Mutating a nanobody against the RelE toxin

The target was the addiction module toxin RelE from Methanosarcina, possibly just one domain of it: MTDAYDLIFSDAFISSVKRIQKKDKKLYDSIKHKASEIVNNPYRYKNLRYDMSGLSRVHIGHFVLSFSIDEDTKTVTFEDFEHHDNAY

The starting binder was a 121-residue nanobody: QVQLVESGGGLVQAGGSLRLSCAASGFTQSIVLMAWYRQAPGKEREWVAAIRTSTGSTRYADSVKGRFTISRDNAKNTVYLQMNSLKPEDTAVYYCNVIGKSPAGELDFYWGQGTQVTVSA

In silico complex, binder last:
Amino acid sequence: MTDAYDLIFSDAFISSVKRIQKKDKKLYDSIKHKASEIVNNPYRYKNLRYDMSGLSRVHIGHFVLSFSIDEDTKTVTFEDFEHHDNAY
Amino acid sequence: QVQLVESGGGLVQAGGSLRLSCAASGFTQSIVLMAWYRQAPGKEREWVAAIRTSTGSTRYADSVKGRFTISRDNAKNTVYLQMNSLKPEDTAVYYCNVIGKSPAGELDFYWGQGTQVTVSA
Repeated sequence: MTDAYDLIFSDAFISSVKRIQKKDKKLYDSIKHKASEIVNNPYRYKNLRYDMSGLSRVHIGHFVLSFSIDEDTKTVTFEDFEHHDNAY
Repeated sequence: QVQLVESGGGLVQAGGSLRLSCAASGFTQSIVLMAWYRQAPGKEREWVAAIRTSTGSTRYADSVKGRFTISRDNAKNTVYLQMNSLKPEDTAVYYCNVIGKSPAGELDFYWGQGTQVTVSA
């Protein structure tokens, strides 16, 4: 990809992914795979114009990967990775 | 086998300069992005600067534009952060971040252990 997007990671994402890397290699590999897909084709998961949040979400098992796309700077920011059900 | 070794941190007076280095070794993948993050006491880690290895294109957080310069040694997988006109609010642990890419297009994320920068008034 010659026109790759830049990546920025939030503190929340870094903390979650570091913990998962130590505990669950399969989930960690899934996170890396999904992040690769997003960076290579951010429009696959980009918010529709009707979504005012500006935040895109994809599911990995019981978890949600949240990210935003800044078209002006060609940047994907990975904002969070958290369990879908936080009611526990 | 992958290693990131940060160096160059220390104690400096406000208005001073420091140069951070991050040497990346043991990569079998292409390195596609090298970046610096920092975490001040009691604050969230934040992105500071990045350099795209293919083009040399650089980007900076607004808080450091004009004062910090990220650069790369093309002959080595080493990234630098030249920090000028340092302020007490630049006090933080600075972390190197490296993004590798396999021939299949899969990304890998690597983090250094951090180097302390302390800017005294």

The site spanned the target's D6–F9 strand, nearby T73 and T75, and helical surfaces carrying D11, F13, I14 and K32 through N40. The nanobody met it with CDR2, CDR3, one CDR1 residue and part of its framework. Numbering is sequential along each chain rather than by an antibody scheme, and all mutations are in the binder. Nothing was tested at the bench, so every structure and effect on binding is a model's prediction.

The first design, E106K/F109Y, changed CDR3, where E106 hydrogen-bonded to target H33 and F109 rested against target F9 and K32. Predicted affinity fell sharply from that of the starting design, and no reliable pose emerged. The charge reversal or the added hydroxyl could have been responsible.

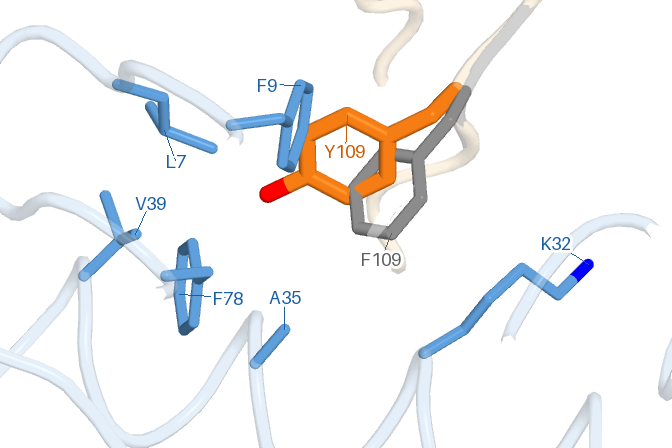
F109Y laid onto the earlier pose near target F9, K32 and A35, with the old side chain gray, the new one orange and target residues blue. Dashes in these pictures mark polar contacts in a single prediction; the text counts only contacts that most of the models share.

L33K/R59S replaced CDR1's L33, which touched target L7, and CDR2's R59, which formed a salt bridge with target D6 and hydrogen bonds with T73 and T75. Computed binding went down. K33 hydrogen-bonded to the target's L7 backbone, but S59 only grazed D6. Losing the arginine's polar network is a plausible cause, though the lysine may have contributed.

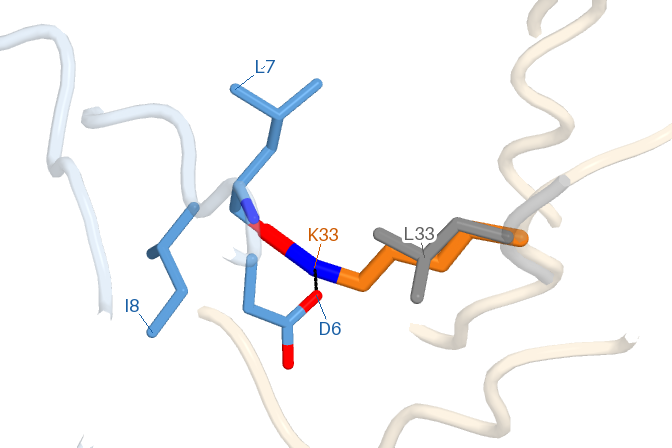
L33K beside target D6, L7 and I8.

G105N added a side chain to a CDR3 glycine that skimmed target S36 and N40. Predicted affinity was essentially unchanged, and the starting design remained the current lead. The asparagine found no lasting partner on the target.

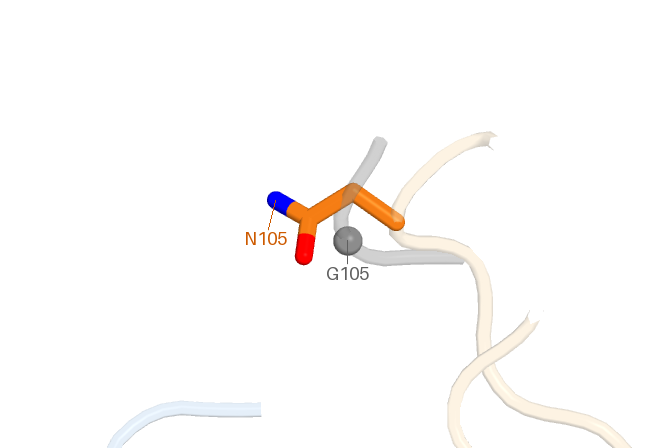
G105N, with no target residue close enough to draw.

L33F/F109N altered the binder's contacts with target L7 and with F9 and K32, respectively. The pair was predicted to destabilize the complex severely and gave no dependable pose. A small polar amide seems a poor neighbor for target F9, but a ring at binder position 33 might also have been too bulky.

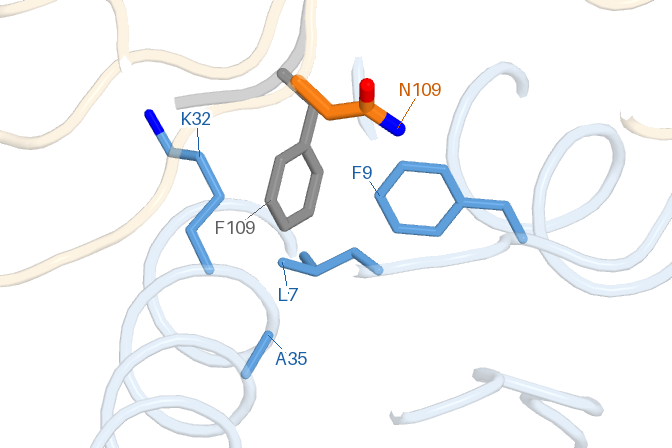
F109N overlaid on the earlier pose, near target L7, F9, K32 and A35.

F109W changed only the phenylalanine lying against target F9 and K32. It was predicted to stabilize the complex and became the current lead. Tryptophan kept both contacts and added target F13 and A35, suggesting that its double ring better filled the space between the strand and the helices. Binder R45 and G105 also gained backbone hydrogen bonds to target D11 and N40, while binder W111 lost touch with target K18.

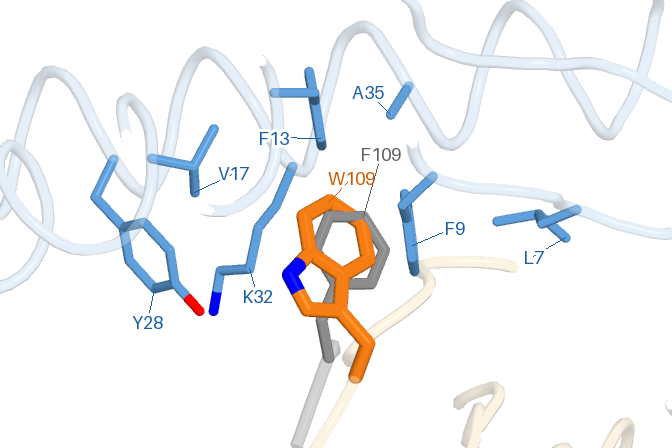
F109W among target F9, F13, K32 and A35.

T55Y/N97Y put tyrosines at CDR2's T55, which had no steady target contact, and CDR3's N97, which brushed target F9. Computed binding dropped steeply, leaving no trustworthy pose. The old contacts do little to explain this, although a large ring at 97 could have crowded the interface.

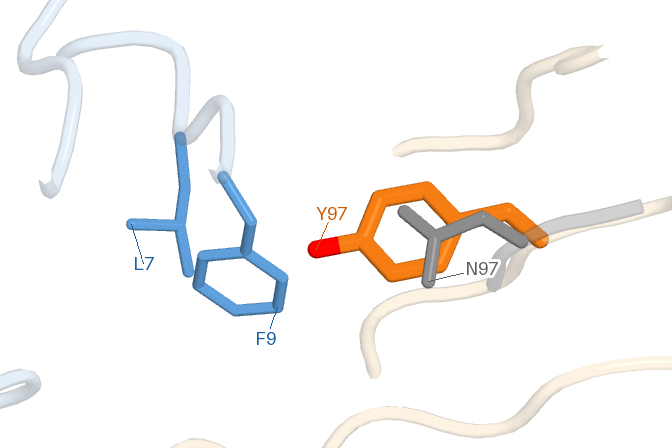
N97Y near target L7 and F9.

W109V put a small branched side chain in place of the ring touching target F9, F13, K32 and A35. Predicted affinity decreased. Valine retained only F9, and binder D108 stopped packing against target K32. Valine was probably too short to span the pocket.

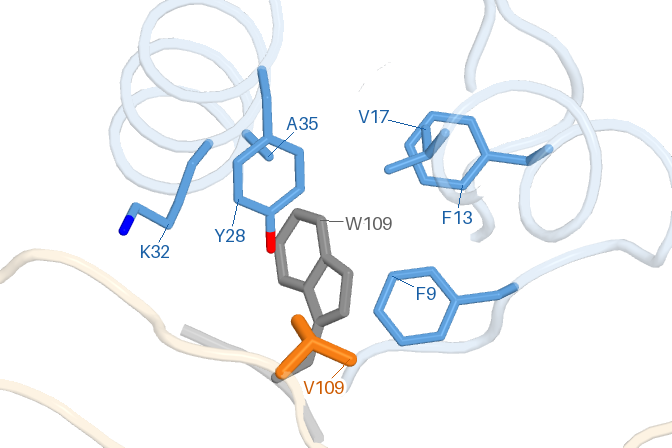
W109V with target F9, F13, K32 and A35.

W109M offered those same four target residues a flexible, unbranched side chain. Computed binding went far down. Methionine also touched only F9, D108 again lost its packing, and the binder's backbone hydrogen bonds to target D11 and N40 disappeared. Since methionine is longer than valine yet fared worse, the pocket seemed to favor a broad, rigid ring over mere reach.

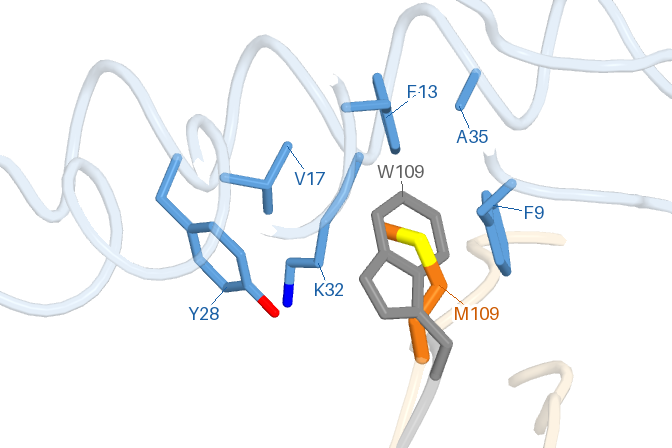
W109M with target F9, F13, K32 and A35.

K101R exchanged a CDR3 lysine that hydrogen-bonded to target N40. There was no appreciable change in predicted affinity, and the current lead stood. Arginine made only glancing contact with target A4 and N40, so the lysine's hydrogen bond was probably worth little.

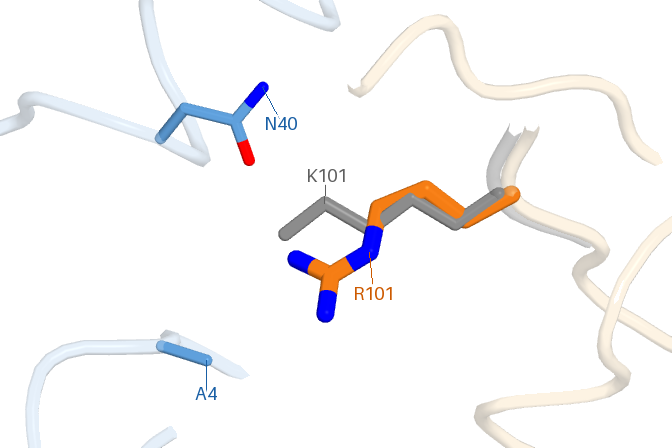
K101R near target A4 and N40.

R59K/K101S combined mutations at R59, which paired with target D6, touched T73 and hydrogen-bonded to T75, and at K101, the partner of target N40. Predicted affinity increased, and both mutations joined W109 in the current lead. K59 preserved the salt bridge and the T73 packing, and hydrogen-bonded to the T73 backbone instead of T75. S101 made no steady contact. Lysine may have fitted better beside D6, or removing the charge at 101 may have helped, but neither mutation was tried alone.

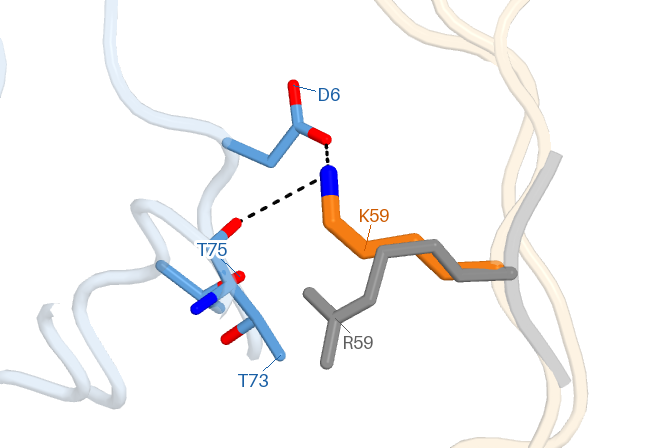
R59K with target D6, T73 and T75.

R52D reversed the charge of the other CDR2 residue salt-bridged to target D6. This was predicted to destabilize the complex greatly, and the model could not settle on a pose. The mutation removed a positive partner for D6 and probably added repulsion.

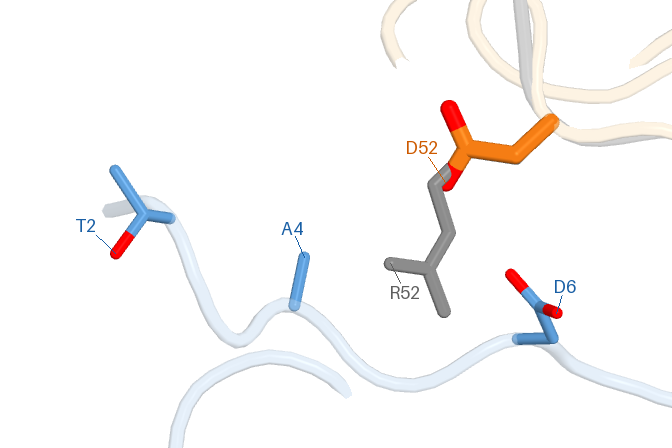
R52D placed on the earlier pose, near target T2, A4 and D6.

L107M changed a CDR3 leucine that lay against target S36 and V39 and hydrogen-bonded to S36 through the backbone. Computed binding held about level, so leucine stayed. Methionine kept those contacts and added target L7 and A35, but binder G105 lost its bond to target N40. The gains and the loss may have canceled.

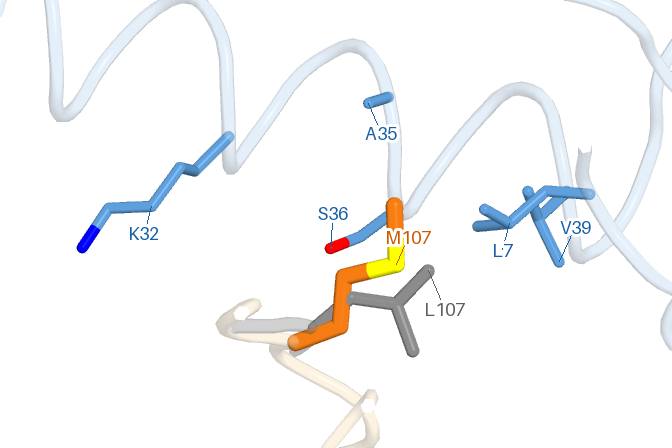
L107M among target L7, A35, S36 and V39.

L107V/W109F shrank both the leucine on target S36 and V39 and the tryptophan on F9, F13, K32 and A35. Predicted affinity went down. V107 touched A35 and S36 but not V39, while F109 held only F9 and A35. The binder's backbone bonds to target D11 and N40 gave way to new hydrogen bonds with S36 and Y28. These apparently did not make up for thinner packing, consistent with the earlier preference for tryptophan.

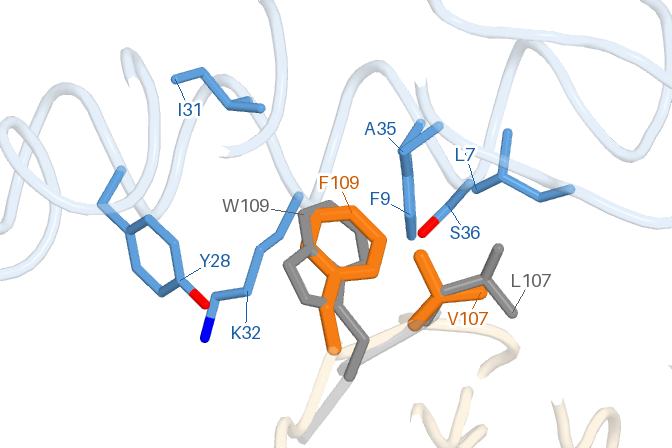
L107V and W109F near target L7, F9, K32, A35 and S36.

L33I swapped in an isomer of the CDR1 leucine, which in the current lead rested on target D6. The computed effect on binding was negligible, and the mutation was not kept. Isoleucine only brushed target D6 and L7, suggesting that close packing here mattered little.

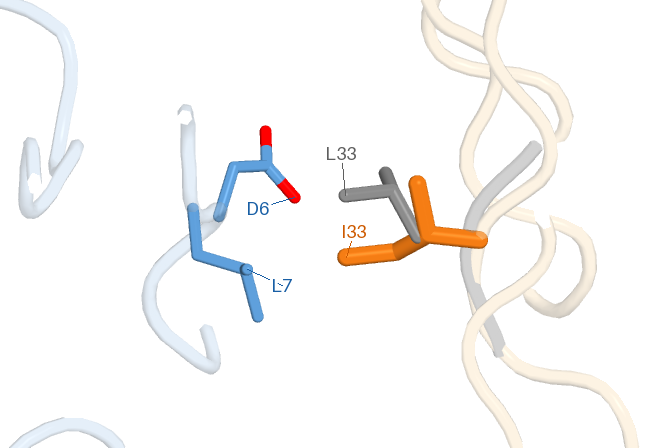
L33I beside target D6 and L7.

L107D/D108Y replaced the leucine on target S36 and V39 and the aspartate salt-bridged to target K32. Predicted affinity plunged, with no credible pose. Placing a charge against V39 and giving up the K32 salt bridge could each have been costly, and this design could not separate them.

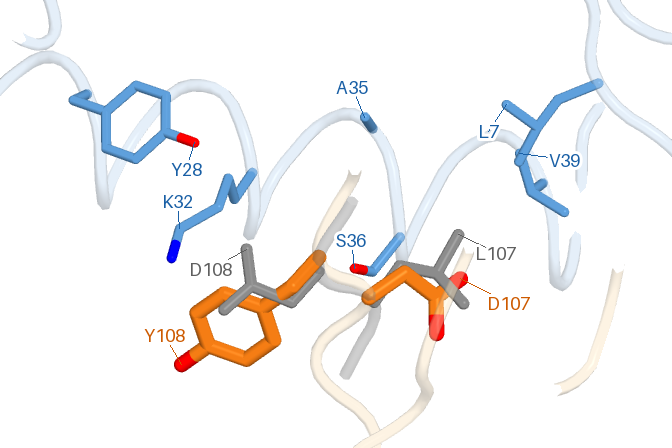
L107D and D108Y superimposed on the earlier pose, near target K32, A35, S36 and V39.

G105L/W109L put leucines at the glycine whose backbone bonded to target N40 and at the tryptophan contacting F9, F13, K32 and A35. Computed binding fell a long way, and the pose became uncertain. Losing the ring would fit the valine and methionine results, although leucine at 105 might also have disturbed the loop.

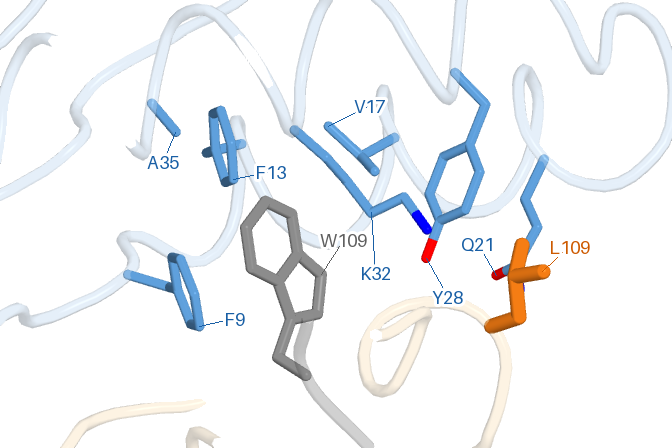
W109L laid onto the earlier pose, among target F9, F13, K32 and A35.

R52T put a small neutral residue in place of the arginine paired with target D6. It was predicted to destabilize the complex heavily, and no reliable pose was found. Threonine brings no negative charge, so the loss of arginine itself was the likely problem here, and probably much of the problem with R52D.

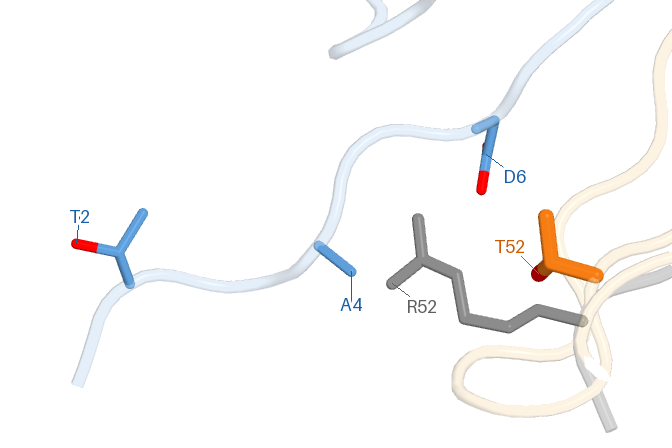
R52T overlaid on the earlier pose, near target T2, A4 and D6.

The best design overall carried R59K/K101S/F109W, with higher predicted affinity than the start and a confidently modelled interface: QVQLVESGGGLVQAGGSLRLSCAASGFTQSIVLMAWYRQAPGKEREWVAAIRTSTGSTKYADSVKGRFTISRDNAKNTVYLQMNSLKPEDTAVYYCNVIGSSPAGELDWYWGQGTQVTVSA

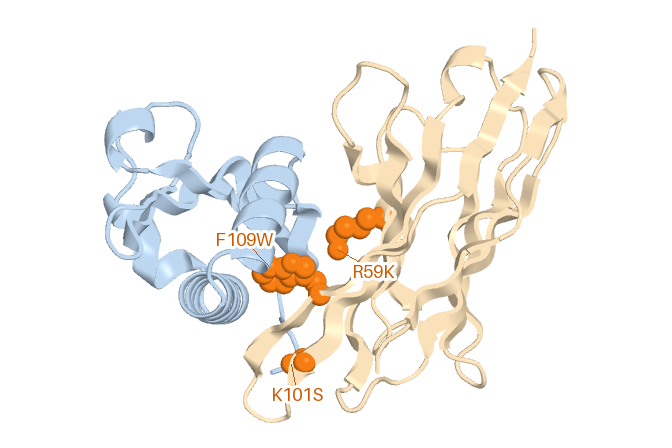
The final complex, with the target pale blue, the binder pale orange and side chains that differ from the start as orange spheres.

For this target, the predictions favor a large aromatic at binder position 109, where tryptophan reached target F9, F13, K32 and A35 together. They also favor positive charge facing target D6, with arginine at 52 and a basic residue at 59, where the best design had lysine. Along the target's K32–V39 helix, they support leucine or methionine at binder 107 and, less directly, an aspartate at 108 to pair with K32. Binder Y37, W47, I99 and W111 covered target L7, I8, F9 and I14, and binder E106 bonded to target H33, though none was mutated alone.

Binder positions 33, 101 and 105 tolerated isoleucine, arginine and asparagine, respectively, with no predicted gain. The clearest things to avoid are aliphatic side chains at 109 and short neutral or acidic ones at 52. More tentatively, since these came in pairs, the predictions disfavor serine at 59, a charge at 107 and added rings at 33, 55 or 97.